A binder at this site on a Lin0512 family protein has to solve a mixed chemical problem. The surface offers a β-strand whose backbone needs hydrogen-bond partners, and nonpolar side chains that lie close to both acidic and basic ones. Structures and outcomes here are all computed, with effects on binding inferred from models of the complex and never measured.

Target sequence: MERKRYLIEIGTGVDMHGGDMTGAALKAVKDAMSHCCMAGVREIHGAGPERIALRIKICCPRPEALDLEALRQPVRFYDDVEIIPAPGGASEKGLHVAEMGAGDTLVAALAIITVYLKFE

Starting design, a 70-residue minibinder: GYYYVRFKFMFTPDDRLLLVIMTEDEDGNEDVRVFDPEDDDDLEEVEEILAEAGVFTLEQLLQIAEAALS

Predicted starting complex, target first:
């Protein structure tokens, strides 16, 4: 099956506390997917999920910390998905207040999703 | 000014990159514009939009597309 690039969608996600790398990445993937207009792709091109491939690059401060199985869940409708961790994003130590505990690290992630259409 | 500016990329069937810019201005008008970065008139218009938005330069947007594909 031949595949051609169709679009690149960009999402962002932030976890305000606890430095949750996967949480920020999940938000970024959901953000990007909410804007991809995938229903329009299916309606206009007649492309079911078997004709779609997703390449999801996650840019974050600690890519080795990502739970890739958890990141699969927002896109589980598609069979052909590659999730690629990469360095990037942002991390910022916030104001430490004793009552806030260990949850003072802000992390931000980008999801860069390339959508491919498969042709026979 | 704009309330928001959002970007995506699309590809023609012959694999040429297009830039899609979605805007909402302060009056609530929404617009979707498609630009060919190989067209000089389109590039000039894109640069004006990006200068007003203040979020990304054209070079940064193209770097994002390259990163997606690398």
């Amino acid at each position: 099956m031949e595949r051609k690039r169709y679009l690149i969608e960009i999402g962002t996600g932030v976890d305000m506390h606890g430095g949750d790398m996967t949480g920020a990445a999940l938000k970024a993937v959901k953000d990007a997917m909410s804007h991809c207009c995938m229903a329009g792709v299916r309606e206009i091109h007649g492309a079911g999920p078997e004709r779609i491939a997703l390449r999801i690059k996650i840019c974050c401060p600690r890519p080795e910390a990502l739970d890739l199985e958890a990141l699969r869940q927002p896109v589980r409708f598609y069979d052909d998905v590659e999730i690629i961790p990469a360095p990037g994003g942002a991390s910022e130590k916030g104001l430490h207040v004793a009552e806030m505990g260990a949850g003072d690290t802000l992390v931000a992630a980008l999801a860069i999703i390339t959508v491919y259409l498969k042709f026979e | 000014g704009y309330y928001y500016v959002r970007f995506k990329f699309m590809f023609t069937p012959d694999d040429r990159l297009l830039l899609v810019i979605m805007t909402e201005d302060e009056d609530g008008n929404e617009d979707v514009r498609v630009f060919d970065p190989e067209d000089d008139d389109d590039l000039e218009e894109v640069e004006e939009i990006l200068a007003e938005a203040g979020v990304f330069t054209l070079e940064q947007l193209l770097q994002i597309a390259e990163a997606a594909l690398s």

In the starting model, the binder's first strand pairs with the target strand at Tyr6 and Ile8. The binder's second helix lies against target Ile8, Ile10 and Ile112, and its C-terminal end hydrogen-bonds to target Arg55 and Lys57. Each variant is made from the best design so far and compared with it.

M10E replaces a methionine in the binder's first strand that rests against target Tyr6. The variant is a much poorer predicted binder, and its position on the target becomes uncertain. A carboxylate is probably ill suited to covering the tyrosine ring, which a flexible, nonpolar methionine can do at little cost.

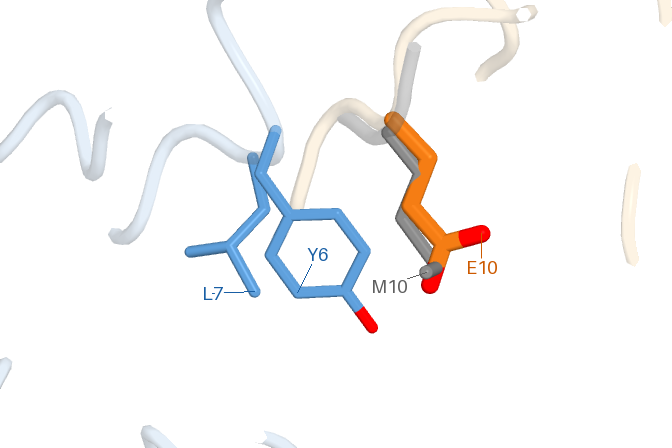
M10E is shown with target Tyr6 and Leu7, with the old side chain in gray, the new one in orange and target residues in blue. Dashes in these pictures mark polar contacts in a single prediction; a bond that most other predictions lack is treated as absent in the text.

F9W and F11L together alter the residues on either side of binder Met10. Phe9 contacts target Ile8 and pairs with its backbone, while Phe11 pairs with Tyr6 and lies along the target stretch from Arg5 to Ile8. This combination is a far poorer predicted binder, with no reliable placement. Reshaping both side chains may spoil the fit between the strands, though this variant cannot apportion the loss.

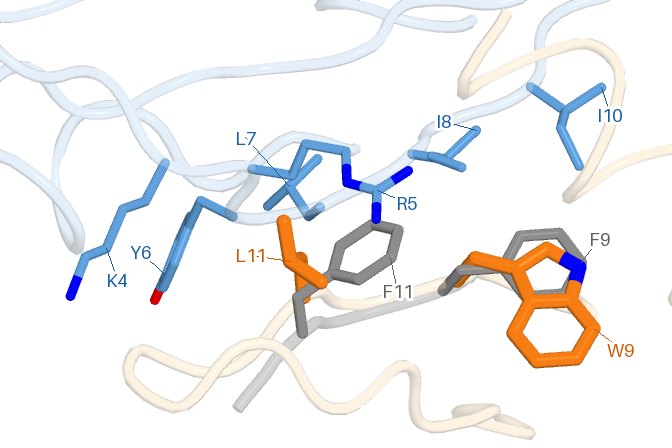
F9W and F11L are laid onto the earlier design's pose, beside target Lys4 to Ile8 and Ile10.

In the binder's second strand, D15L removes an aspartate that forms a salt bridge with target Arg5. A much poorer predicted binder results, and no dependable complex emerges. Leucine cannot complement the arginine's charge, although the loss may also reflect a role for aspartate in shaping the start of this binder strand.

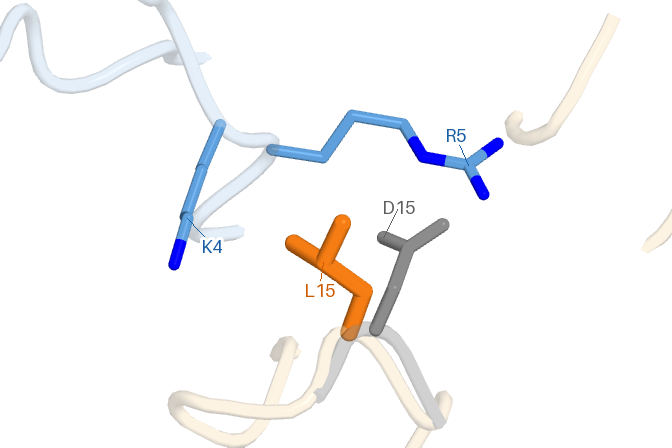
D15L is laid onto the earlier design's pose, near target Lys4 and Arg5.

L17P falls in the same strand, at a leucine with no consistent contact with the target. The variant is a poorer predicted binder whose placement is uncertain. Proline lacks an amide hydrogen and restricts the backbone, so it probably disturbs the binder's own sheet.

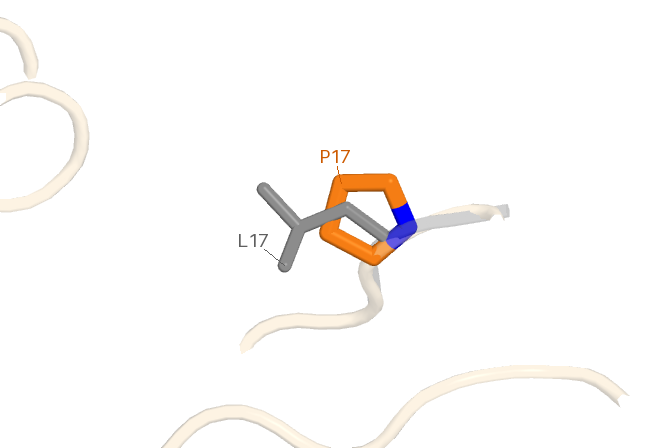
L17P is shown with no target residue close enough to be drawn.

F7Y adds a hydroxyl to a first-strand phenylalanine that only grazes target Glu9 and Ile10. The variant is a better predicted binder and becomes the best design so far. Tyr7 remains just as peripheral, but binder Phe9 now reaches target Ile10, and binder Ile64 takes over from Ala68 in contacting target Ile112. The benefit may come from this small rearrangement of nonpolar contacts.

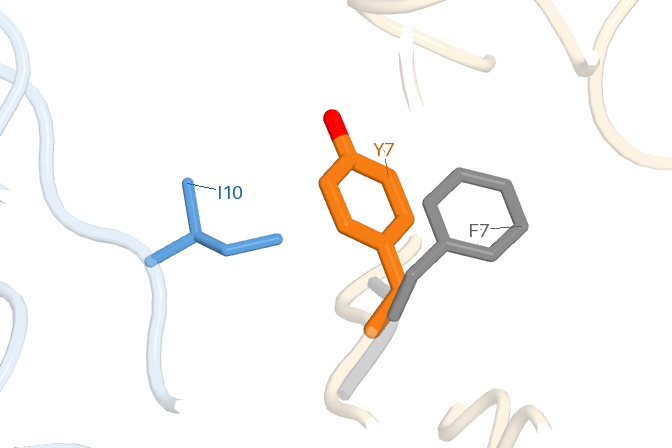
F7Y is shown next to target Ile10.

F11V shortens the binder side chain that spans target Arg5, Tyr6, Leu7 and Ile8. The result is a poorer predicted binder. Valine keeps the backbone hydrogen bond to Tyr6 and still touches Arg5 and Tyr6, but it no longer reaches Leu7 or Ile8. Binder Met10 picks up Leu7 and the backbone of binder Leu69 bonds to Arg5, apparently without making up for the missing ring.

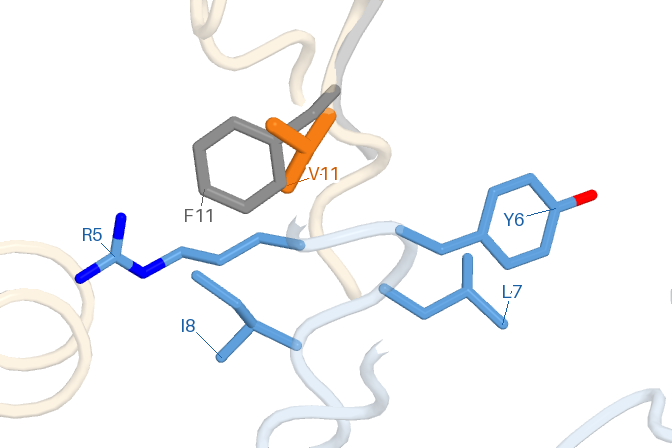
F11V is shown with target Arg5, Tyr6, Leu7 and Ile8.

M10S puts a small polar residue in place of the binder methionine that contacts target Tyr6. This variant is a much poorer predicted binder and cannot be placed reliably. Since neutral serine fares badly as well as glutamate, the likely common cause is the loss of a long nonpolar side chain beside the ring.

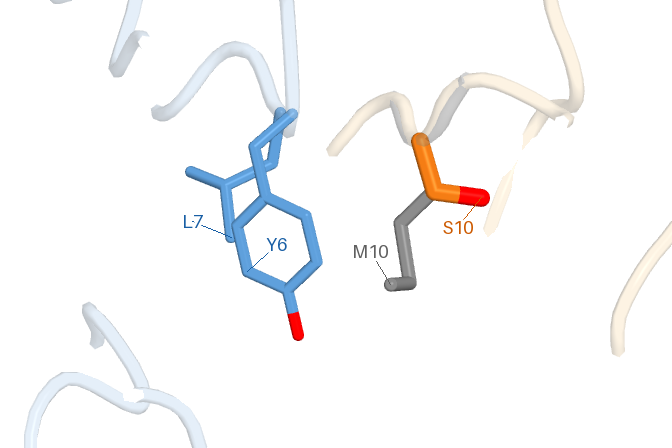
M10S is shown with target Tyr6 and Leu7.

The next variant combines F56V and A67E. Binder Phe56 sits in a loop against target Ile10 and Leu110, and Ala67, in the second helix, hydrogen-bonds through its backbone to target Lys57. The pair gives a far poorer predicted binder with no well-defined binding arrangement. Valine may leave the nonpolar patch uncovered, or glutamate may fit badly near target Ile112 despite the neighboring lysine; the two effects cannot be separated.

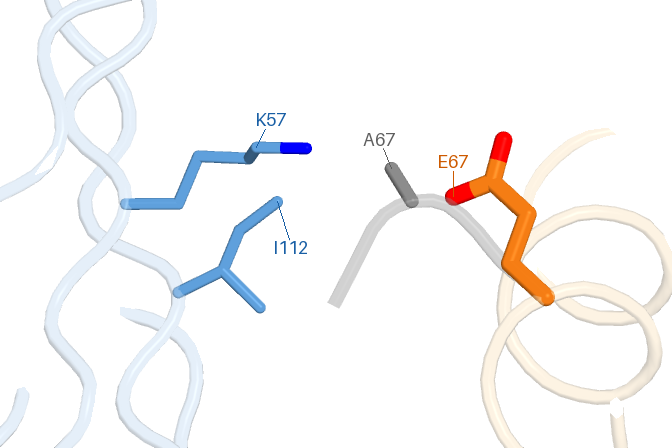
A67E is laid onto the earlier design's pose, near target Lys57 and Ile112.

F9I exchanges a ring for a branched aliphatic group at the binder residue that pairs with target Ile8 and contacts both Ile8 and Ile10. The variant is a much poorer predicted binder, and its position is unresolved. Isoleucine is hydrophobic and well suited to strands, so the size and flat shape of phenylalanine are probably what matter here.

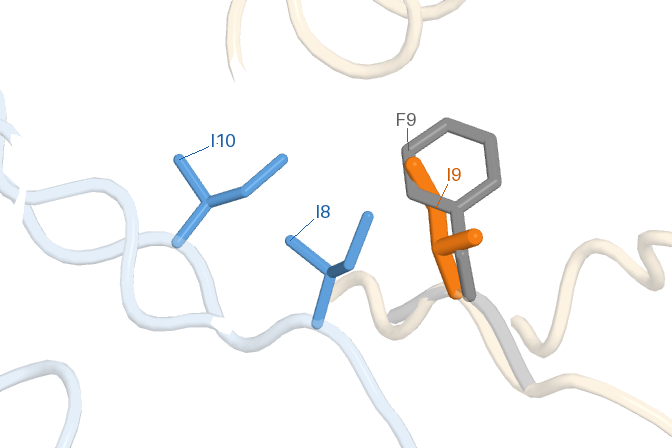
F9I is shown with target Ile8 and Ile10.

F11D introduces a negative charge where the binder's ring lies along target Arg5 to Ile8. It yields a far poorer predicted binder, without a trustworthy model of the complex. Any attraction to Arg5 seems to be outweighed by the loss of nonpolar surface and the cost of placing a carboxylate near Leu7 and Ile8.

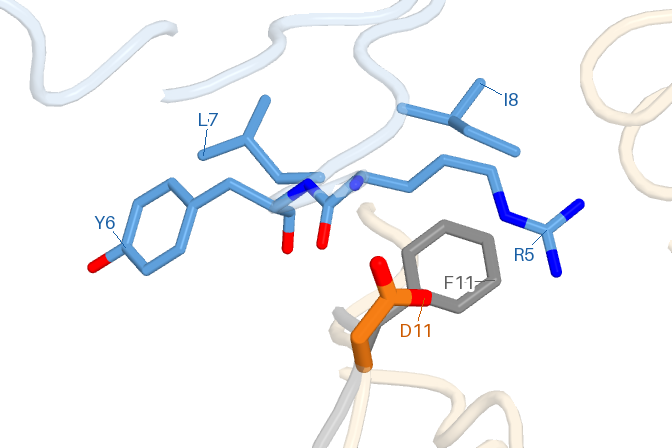
F11D is laid onto the earlier design's pose, beside target Arg5, Tyr6, Leu7 and Ile8.

In the binder's first helix, E44A trims a glutamate that makes no lasting contact with the target. The variant is a comparable predicted binder, and the change is not kept. Alanine likewise stays clear of the target and suits a helix, which may explain the neutral result.

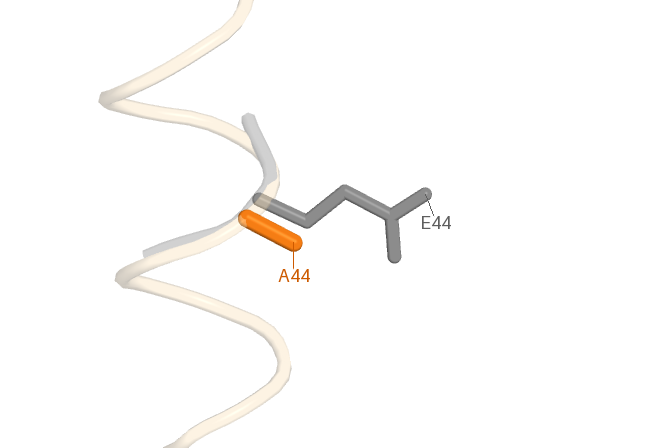
E44A is shown with no target residue near enough to appear.

K8R and A65L are made together. Binder Lys8, in the first strand, lies against target Glu9 and forms a salt bridge with it, while Ala65, in the second helix, just brushes target Ile8. The variant is a better predicted binder, and both changes are carried forward. Arg8 keeps the salt bridge, touches target Leu7 and hydrogen-bonds to the backbone of target His35, as lysine did in the starting model. Leu65 remains marginal to the interface.

Elsewhere, binder Arg6 gains a salt bridge to Glu9, while binder Asp15 loses its bridge to Arg5, which suggests that this bridge alone does not explain the D15L result. Arginine's broad guanidinium group may suit the site between Glu9 and His35, but neither change is tested alone.

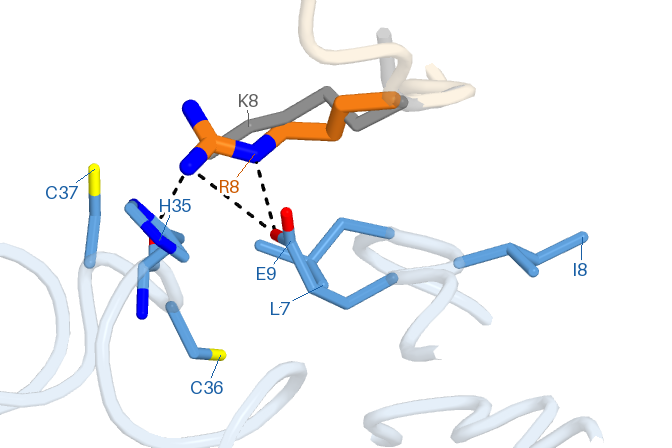
K8R is shown with target Leu7, Ile8, Glu9, His35, Cys36 and Cys37.

D41G removes the side chain of a first-helix binder aspartate that has no regular partner on the target. As a predicted binder the variant is about equal to the best design so far, and it is not adopted. Glycine makes no steady contact either. The bridge from binder Arg6 to target Glu9 disappears with little apparent cost.

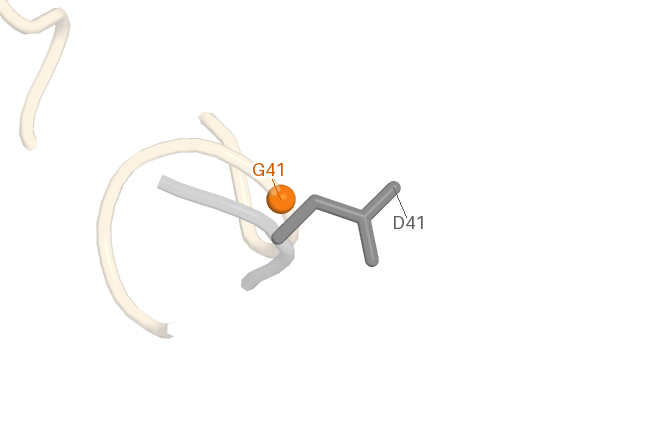
D41G is shown with no target residue within drawing range.

F56Y adds a hydroxyl to the binder loop residue now contacting target Ile10, Thr12 and Leu110, and the accompanying L61A shortens a second-helix leucine at the fringe of target Ile10. Together they make a much poorer predicted binder that has no dependable placement. The hydroxyl may be unwelcome on this largely nonpolar patch, or the smaller residue at 61 may weaken support for the helix. Either or both could be responsible.

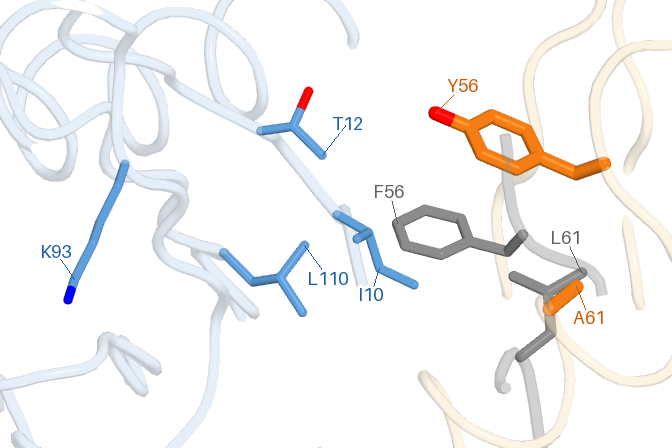
F56Y and L61A are shown with target Ile10, Thr12, Lys93 and Leu110.

L50A shortens a leucine in the binder's first helix that does not consistently touch the target. The variant is a better predicted binder and becomes the best design so far. Ala50 also stays off the interface, while the salt bridge between binder Asp15 and target Arg5 returns. An adjustment within the binder is plausible, but the contacts do not establish the cause.

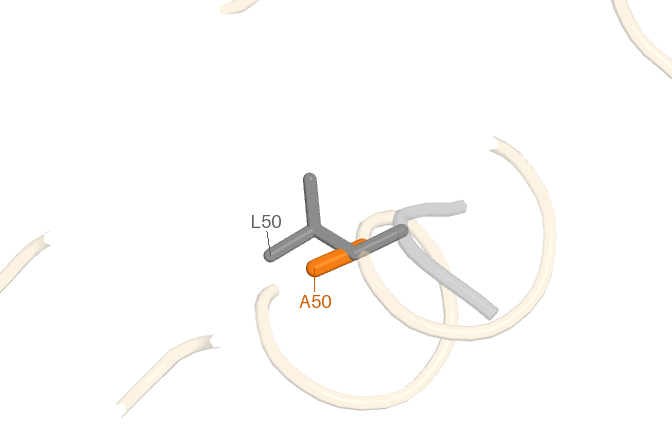
L50A is shown with no target residue close enough to be included.

F11L, now made alone, replaces the binder ring that covers target Arg5 to Ile8. The variant is a much poorer predicted binder. Leucine preserves the backbone bond to Tyr6 but otherwise rests only against Arg5. Binder Asp15 switches from target Arg5 to Lys4, and the backbone of binder Leu69 bonds to Arg5. Every replacement at position 11 thus points to a need for the ring's broad surface. Size alone does not explain the order, since the smaller valine does less harm, perhaps because it favors a strand conformation.

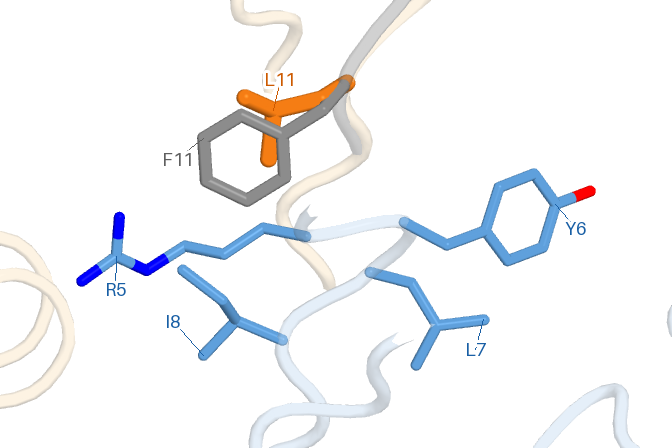
F11L is shown with target Arg5, Tyr6, Leu7 and Ile8.

The best design overall carries F7Y, K8R, L50A and A65L. It is a far better predicted binder than the starting design, and its interface is modelled with confidence.

Final design: GYYYVRYRFMFTPDDRLLLVIMTEDEDGNEDVRVFDPEDDDDLEEVEEIAAEAGVFTLEQLLQILEAALS

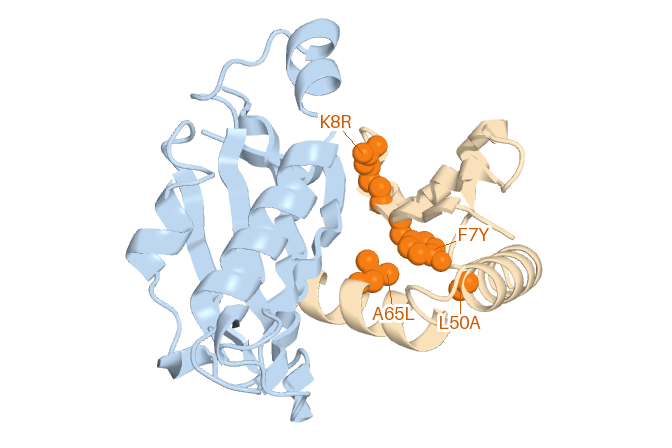
The whole final complex is shown with the target in pale blue, the binder in pale orange and the side chains that differ from the start as orange spheres.

For this target, the predictions favor a binder strand that pairs with the backbone of target Tyr6 and Ile8, with phenylalanine at binder positions 9 and 11 and a long nonpolar residue such as methionine between them. Binder Phe56 and Ile64 extend the nonpolar contact over target Ile10 and Leu110, with Ile64 also reaching Ile112, although neither is changed in isolation.

Complementary polar groups surround this core. Binder Arg6 meets target Glu9, Asp31 and His35, Arg8 meets Glu9 and the His35 backbone, and Asp15 faces Arg5. The binder's C-terminal end hydrogen-bonds to target Arg55 and Lys57. Tyrosine at binder position 7 and alanine at 50 are favored, apparently indirectly, while positions 41 and 44 tolerate the smaller residues tried. The predictions argue against aliphatic replacements for the rings at 9 and 11, polar or acidic residues at 10, an acid at 11, leucine at 15 and proline at 17 in the binder's sheet.